# Substitutions in an antibody Fv against TonB

The starting design is an antibody Fv modelled against the energy transducer TonB from Commensalibacter intestini, possibly a single domain of it. All structures and outcomes here are predictions and may differ from real binding.

Target: MRIERLILSQDGLILSLGGRPLNGISIEYPKAMIQAGKEGEVSLSCDIEETGVTSHCHITQSSGEKSFDAESLQYVRQAHYKPRLNHGVVEKEYARQYLFKFQKEQ

Starting design: VH: EVQLVESGAEVVKPGASVKMSCKASGYTFTYYYMHWIKQTPGQGLEWIGAILPYNGDTSYTQKFKVKATLTSDKSSSTAYMQLSSLTSEDSAVYFCARGGGNLQTPFKYWGQGTSVTVSS VL: DIVMTQSPASLTVSLGQRATISCRASKSVILDGFSEVHWYQQRPGQPPKLLIYLAEFLQSGVPARFNGSGSGTDFTLNIHPVEEEDAATYYCQHVLELPLTFGSGTKLEIK

The two are predicted to dock like this:
């Protein structure tokens, strides 16, 4: 099981133990959550197909705020990752774990 | 800035084929699904299908599987749709739209549409 | 195929009032607690524009007078207060499974 972590500033930031998406996408701190002064964590899981696209993405632990959950889900759905290699052969990666942390920047 | 620029309007005869283009800029073309949508007079929208330029994988709505062929050219960042055996029912505006890395992502960027008129 | 049924087909609303547009899916479109429905606005002569994703979340740059709600099979787009620039056709779309399908559209006119 691989855990991907995200520590966000006011504009959002993803920290990935398995690498960043190839397509250079970014995540944003939802405006409603900035205005409410809220922080949160979202855990989710996706498969990574042999093409590098995500599939079967779902929330495994909600932040308690649907705005954080929705932003995290839309991020992984847009992402294109480097396909997993097993001794040089491309293969599907099952249930990659993600942790998104929405928190104010120090 | 992300832009999708579609090819110009087509007036064609029944039975012919037409191939339209959607040139993408402002993002990495190969990593995002390109969708094609038909809009008939009276403003109905129908999803035709999508292509992932990375590997050429396509998905189609069943009624369009024979009618439409989706291709792409990575070197020119251009997606193509060919419509075959045209009839008056194919007269429509055709949009390209960029999704995301998977098929469930909403269509945030749209081309301006290609008008196809099939006339006898 | 999932059928998305919109109502009404058209409506006319006075400036500053509320417009309410309904969309019904032929089966539940919930996946992991989110409704897999998006809303688009199409002004005359323009391509569609994304307004709402996952039934209720505003796309960046969309004014707060737009509000999406509903879950499962029944969805609503509300516009309040209606402004002149809101004259357009509105479409719902599901993305639960292939094929992706749109509602038939609702034309909003401002009087």
């Amino acid at each position: 099981m691989r855990i991907e972590r995200l520590i966000l500033s006011q504009d959002g930031l993803i920290l990935s133990l398995g690498g960043r998406p190839l397509n250079g996408i970014s995540i944003e701190y939802p405006k409603a959550m900035i205005q409410a002064g809220k922080e949160g964590e979202v855990s989710l899981s996706c498969d990574i197909e042999e093409t590098g696209v995500t599939s079967h993405c779902h929330i495994t632990q909600s932040s308690g705020e649907k705005s954080f959950d929705a932003e995290s889900l839309q991020y992984v759905r847009q992402a294109h990752y480097k396909p997993r290699l097993n001794h040089g052969v491309v293969e599907k990666e099952y249930a990659r774990q993600y942790l998104f942390k929405f928190q104010k920047e120090q | 800035e992300v832009q999708l620029v579609e090819s110009g309007a087509e007036v064609v005869k029944p039975g012919a084929s037409v191939k339209m283009s959607c040139k993408a800029s402002g993002y990495t073309f190969t990593y995002y699904y390109m969708h094609w949508i038909k809009q008939t007079p009276g403003q109905g929208l129908e999803w035709i299908g999508a292509i992932l330029p990375y590997n050429g994988d396509t998905s189609y709505t069943q009624k369009f599987k024979v009618k439409a062929t989706l291709t792409s050219d990575k070197s020119s960042s251009t997606a193509y749709m060919q419509l075959s055996s045209l009839t008056s029912e194919d007269s429509a505006v055709y949009f390209c739209a960029r999704g995301g890395g998977n098929l469930q992502t909403p269509f945030k960027y749209w081309g301006q549409g290609t008008s196809v008129t099939v006339s006898s | 195929d999932i059928v998305m049924t919109q109502s009404p087909a058209s409506l006319t609303v006075s400036l500053g009032q509320r417009a309410t547009i309904s969309c019904r899916a032929s089966k539940s479109v919930i996946l992991d607690g989110f409704s897999e429905v998006h809303w688009y606005q199409q002004r005359p002569g323009q391509p569609p524009k994304l307004l709402i994703y996952l039934a209720e979340f505003l796309q960046s740059g969309v004014p707060a007078r737009f509000n999406g709600s509903g879950s499962g099979t029944d969805f609503t787009l509300n516009i309040h207060p209606v402004e002149e620039e809101d004259a357009a056709t509105y479409y719902c779309q599901h993305v639960l499974e292939l094929p992706l399908t749109f509602g038939s559209g609702t034309k909003l006119e401002i009087k």

Numbering runs sequentially along each chain, and residues not marked heavy or light are the target's. The light chain lies along a target helix, where light E56 and E36 form salt bridges with K66 and R77. CDR-H3 meets R77 and Q78, while CDR-H1 and CDR-H2 cover N23, T51, V53 and H80. Each variant is built on and compared with the reference, the best design so far.

## 1. Heavy 108, light 34 and 53

The substitutions are K to D at heavy 108, F to L at light 34 and Y to F at light 53. Heavy K108 has no steady contact, light F34 rests on K66, D69, A70 and L73, and light Y53 on Q74.

When these are introduced, the predicted complex is tighter, and the variant becomes the reference. Light L34 keeps its contacts except L73, light F53 keeps Q74, and light D32 reaches I59. Removing positive charge may suit this basic surface, but no substitution is isolated.

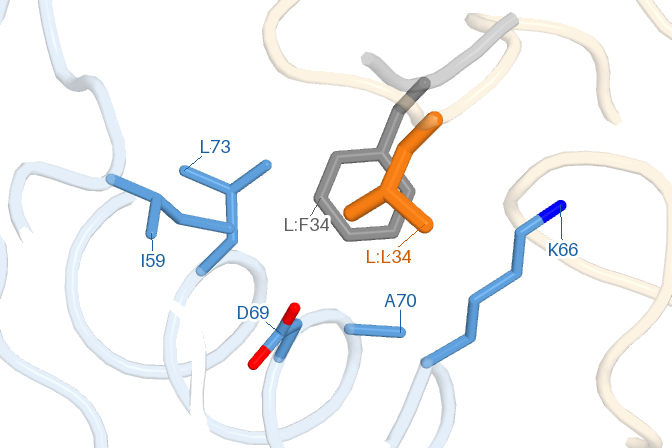
Light F to L at position 34 near target K66, A70 and L73, with the old side chain gray, the new orange and target residues blue. Throughout, dashed lines are the polar contacts of just the one model drawn; the text counts only contacts that most of the models share.

## 2. Light 53, 54 and 57

The light chain takes F to L at position 53, L to W at 54 and F to Y at 57. The original residues cover Q74, A70 and the K66/S67/A70 patch, respectively.

As a result, predicted affinity decreases sharply. No reliable pose emerges, although tryptophan may be too bulky against the helix.

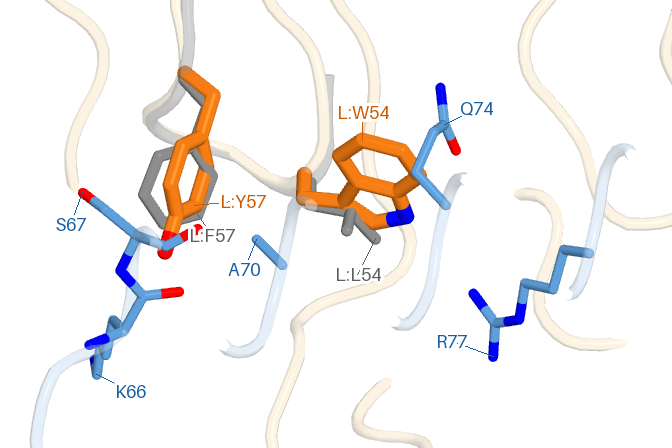
Light L to W at 54 and F to Y at 57, overlaid on the reference pose near target K66, A70 and Q74.

## 3. Heavy 31, light 32 and 34

Consider Y to T at heavy 31, D to V at light 32 and L to I at light 34. Heavy Y31 covers L22, N23 and H80, light D32 hydrogen-bonds to the I59 backbone, and light L34 meets the helix.

Predicted affinity is greatly lowered, and placement is uncertain. Losing both an aromatic ring and a polar anchor could explain this.

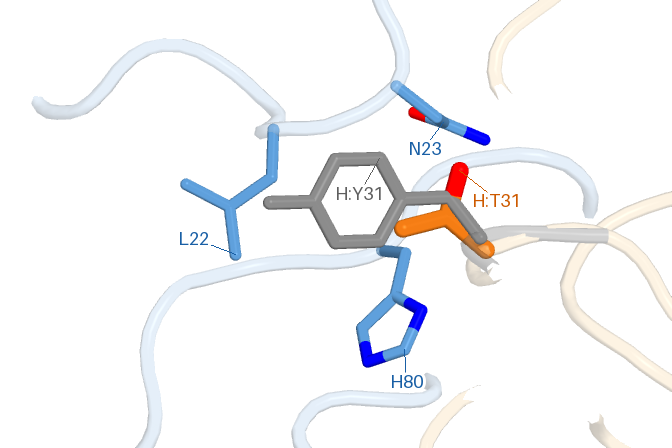
Heavy Y to T at 31 near target L22, N23 and H80.

## 4. Heavy 108, light 34 and 95

This variant carries D to Y at heavy 108, L to F at light 34 and V to T at light 95. Only light L34 previously holds steady contacts, with K66, D69 and A70.

Its affinity is estimated to be lower than the reference's. Heavy Y108 reaches Q74 and Q78, and light F34 trades K66 for L73. Heavy Q104 and T105 lose packing, suggesting that the added bulk displaces CDR-H3.

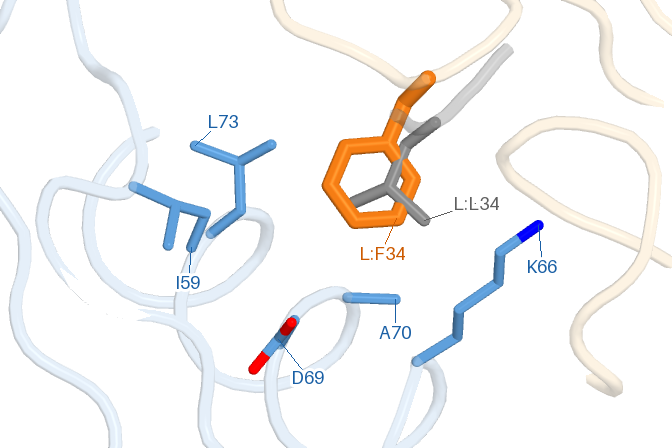
Light L to F at 34 near target K66, A70 and L73.

## 5. Heavy 54

The substitution is Y to I at heavy 54, whose ring lies against T51 and H80.

Introduced into the reference, it produces a predicted gain in binding and is carried forward. Heavy I54 retains only T51, which heavy L52 now also touches. A compact aliphatic side chain may let CDR-H2 settle closer.

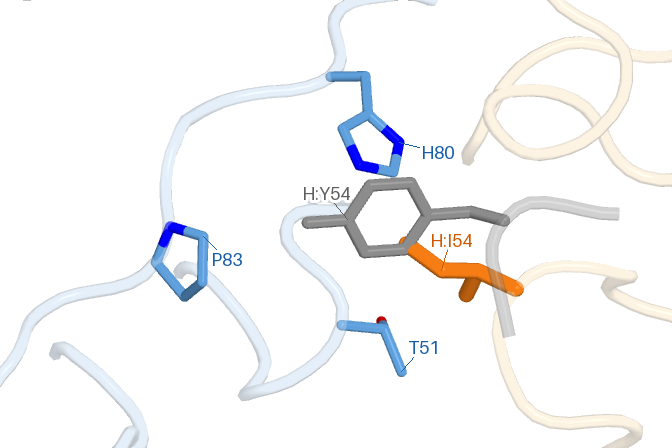
Heavy Y to I at 54 near target T51 and H80.

## 6. Heavy 106, light 30 and 34

Here P to L at heavy 106 joins I to E at light 30 and L to Y at light 34. Heavy P106 touches Q74, light I30 has no steady partner, and light L34 contacts K66, D69 and A70.

Per the model, the combination probably lowers affinity considerably. Light Y34 hydrogen-bonds to D69, but heavy Q104 and T105 lose packing around R77 and Q78. Proline may have held CDR-H3 in shape.

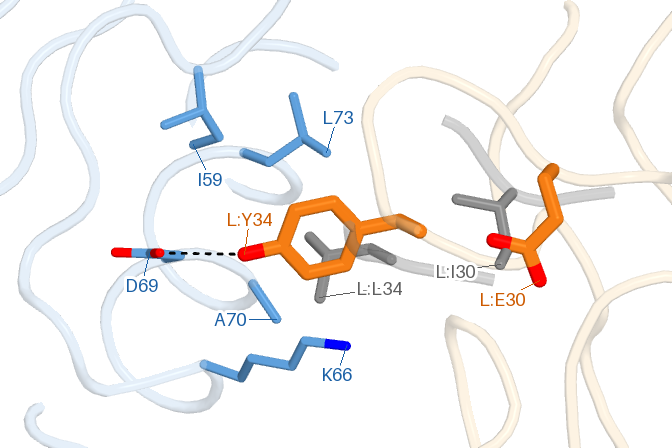
Light L to Y at 34 and I to E at 30 near target K66, D69 and A70.

## 7. Heavy 100 and 102, light 34

The substitutions are G to V at heavy 100, N to W at heavy 102 and L to W at light 34. Heavy G100 grazes R77 and Q78, heavy N102 hydrogen-bonds to the T54 and R77 backbones, and light L34 meets the helix.

With these introduced, the modelled complex is much weaker. Heavy V100 touches Q78 and light W34 trades K66 for L73, but heavy W102 finds no steady partner. Losing the asparagine's hydrogen bonds plausibly contributes.

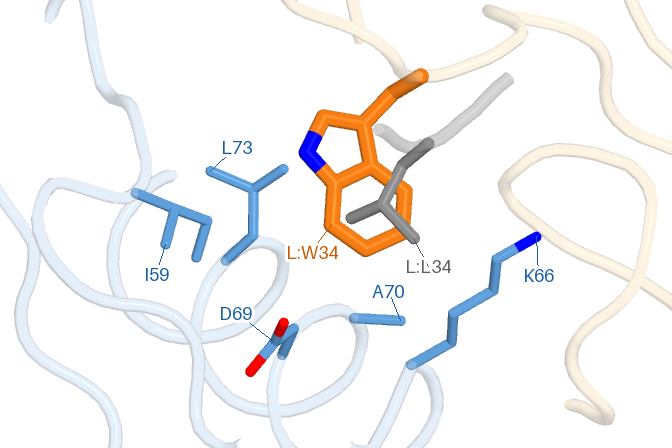
Light L to W at 34 near target D69, A70 and L73.

## 8. Heavy 31 and 101, light 53

This variant combines Y to I at heavy 31, G to S at heavy 101 and F to Y at light 53. Heavy Y31 covers L22, N23 and H80, heavy G101 skims V53, T54, R77 and Q78, and light F53 touches Q74.

As a result, computed affinity decreases steeply. Heavy S101 hydrogen-bonds to the backbone from R77 to A79, while heavy I31 loses L22 and the bond to H80. The new bonds may not repay the lost aromatic packing.

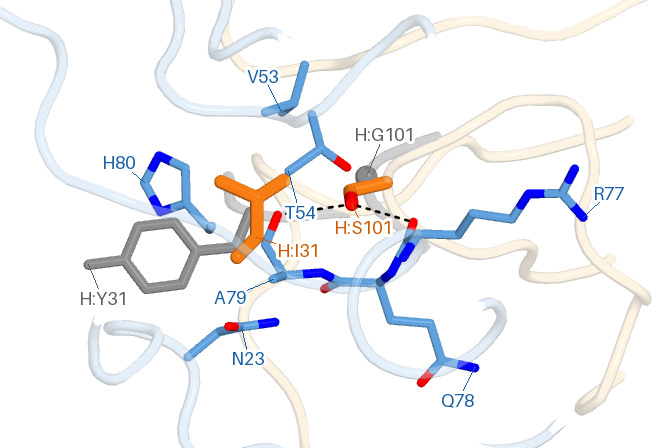
Heavy Y to I at 31 and G to S at 101 near target N23, R77, Q78 and H80.

## 9. Heavy 55

Consider N to D at heavy 55, which rests against T51.

Predicted affinity is greatly lowered, with no dependable pose. A new negative charge close to heavy D57 may be unfavorable.

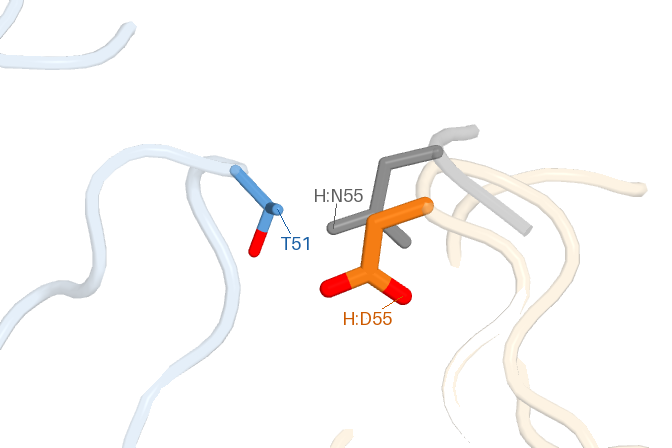
Heavy N to D at 55 beside target T51.

## 10. Heavy 55 and 57, light 57

N to D at heavy 55 is paired with D to K at heavy 57 and F to S at light 57. Heavy N55 touches T51, heavy D57 lacks steady contacts, and light F57 covers K66, S67 and A70.

This variant's affinity is estimated to be far higher, and it becomes the reference. Heavy D55 keeps T51, and light S57 only brushes the helix. Heavy Q104 gains a hydrogen bond to R77, and light L34 reaches L73. Since heavy D55 alone fares poorly, context matters: heavy K57 may offset its charge, or the smaller light S57 may ease the fit.

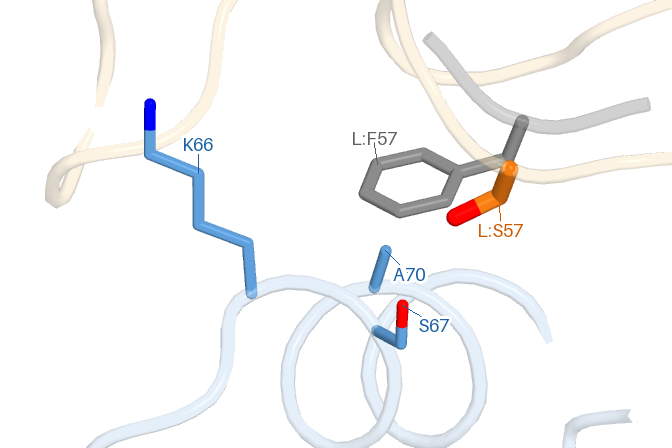
Light F to S at 57 near target K66, S67 and A70.

## 11. Heavy 108, light 53 and 57

The substitutions are D to Y at heavy 108, F to Y at light 53 and S to F at light 57. Heavy D108 grazes Q78, light F53 contacts A70 and Q74, and light S57 brushes S67 and A70.

Introduced together, they produce a predicted loss in binding. Heavy Y108 hydrogen-bonds to Q74 and light F57 regains its patch, but the heavy Q104 bond to R77 and light L34 contact with L73 disappear. Peripheral bulk may loosen the center.

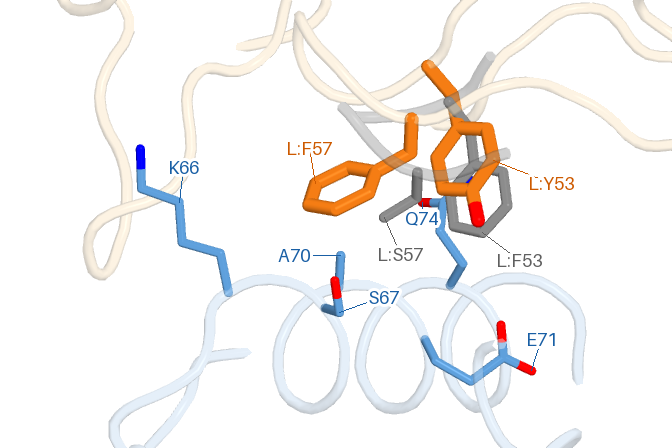
Light F to Y at 53 and S to F at 57 near target K66, A70 and Q74.

## 12. Heavy 31, 98 and 108

The heavy chain takes Y to H at position 31, R to Y at 98 and D to T at 108. Heavy Y31 covers L22, N23 and H80, while the others have little or no target contact.

Per the model, affinity probably falls substantially. Heavy H31 leaves L22 and N23 to hydrogen-bond with T51 and H80, and heavy Q104 loses its R77 bond. The other substitutions may disturb the base of CDR-H3.

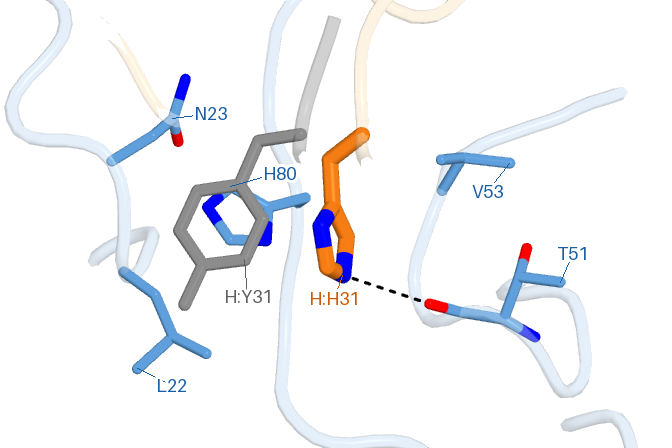
Heavy Y to H at 31 near target N23, T51 and H80.

## 13. Heavy 30 and 102, light 36

This variant carries T to Y at heavy 30, N to D at heavy 102 and E to W at light 36. Heavy T30 grazes H80, while heavy N102 and light E36 both hold R77.

When these are introduced, the predicted complex is much weaker and its geometry unresolved. Removing the light E36 salt bridge is a plausible cause.

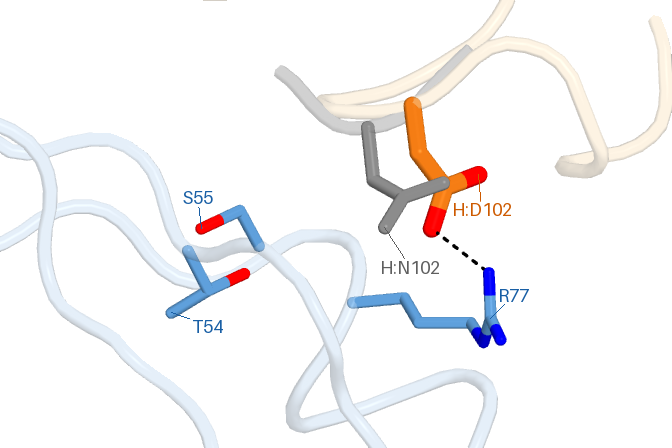
Heavy N to D at 102 near target T54, S55 and R77.

## 14. Heavy 32 and 102, light 54

Here Y to H at heavy 32 accompanies N to D at heavy 102 and L to I at light 54. The original residues contact N23, R77 and A70, respectively.

As a result, predicted affinity decreases markedly. Light I54 keeps A70, and heavy H32 still bonds to N23 but loses packing. Heavy D102 forms a salt bridge with R77, perhaps at the expense of heavy Q104 and T105, which lose interactions there.

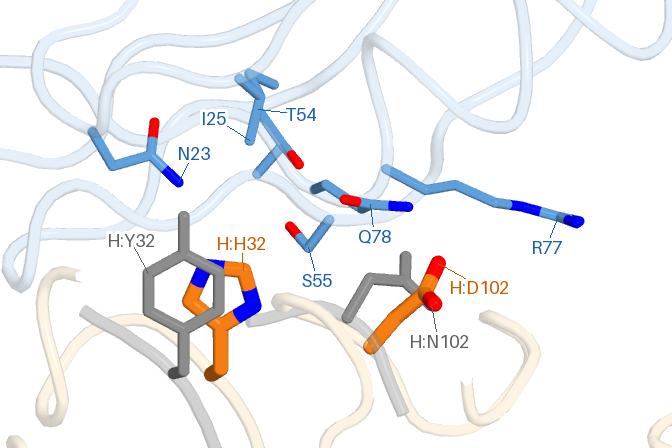
Heavy Y to H at 32 and N to D at 102 near target N23 and R77.

## 15. Heavy 52, light 31 and 53

Consider L to Y at heavy 52, L to N at light 31 and F to Y at light 53. Heavy L52 touches V53, light L31 grazes R77, and light F53 contacts A70 and Q74.

Modelled affinity is greatly lowered. Heavy Y52 hydrogen-bonds to H80 and light Y53 to E71, while light L34 loses L73. These contacts do not explain so large a drop.

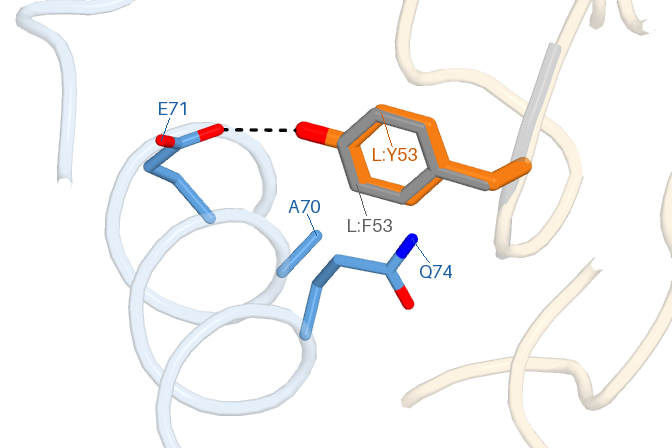
Light F to Y at 53 near target A70, E71 and Q74.

## 16. Heavy 52 and 105, light 57

The substitutions are L to F at heavy 52, T to R at heavy 105 and S to G at light 57. Heavy L52 touches V53, heavy T105 lies against R77 and Q78, and light S57 brushes the helix.

The variant's affinity is estimated to be far lower, and no convincing pose forms. Heavy R105 may be repelled by R77.

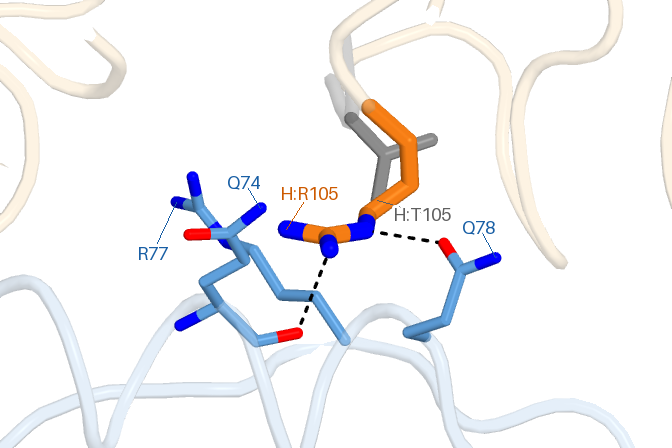
Heavy T to R at 105 near target Q74, R77 and Q78.

## What the predictions favor

Variant 10 is the best overall, with a confidently modelled interface and predicted binding far stronger than the start. It carries the substitutions of variants 1, 5 and 10.

Final design: VH: EVQLVESGAEVVKPGASVKMSCKASGYTFTYYYMHWIKQTPGQGLEWIGAILPIDGKTSYTQKFKVKATLTSDKSSSTAYMQLSSLTSEDSAVYFCARGGGNLQTPFDYWGQGTSVTVSS VL: DIVMTQSPASLTVSLGQRATISCRASKSVILDGLSEVHWYQQRPGQPPKLLIFLAESLQSGVPARFNGSGSGTDFTLNIHPVEEEDAATYYCQHVLELPLTFGSGTKLEIK

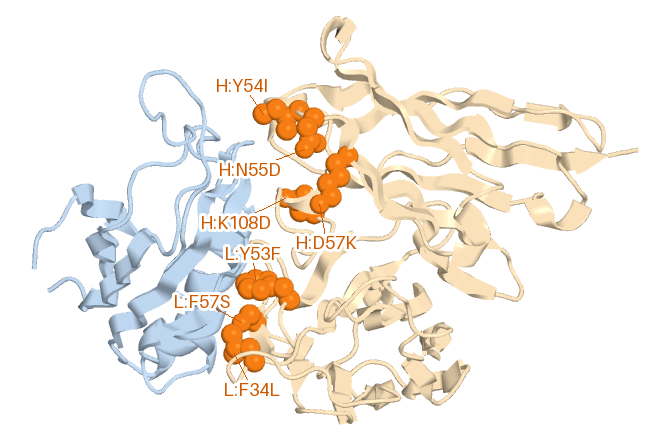
The final complex, with the target pale blue, the binder pale orange and substituted side chains as orange spheres.

The predictions favor surrounding R77 with acidic light E36 and neutral, polar heavy N102, Q104 and T105, while light E56 pairs with K66. The helix face at A70, L73 and Q74 suits hydrophobic light L34, F53 and L54, with heavy P106 alongside and a small serine at light 57. Around N23, tyrosines at heavy 31 and 32 are favored, and V53 and T51 suit aliphatic heavy L52 and I54.

The changes to avoid appear to be added bulk in CDR-H3 or against the helix, positive charge beside R77, and heavy D55 without its accompanying substitutions. Extra hydrogen bonds do not ensure better predicted binding. Most substitutions come in combinations, so these individual preferences remain inferences.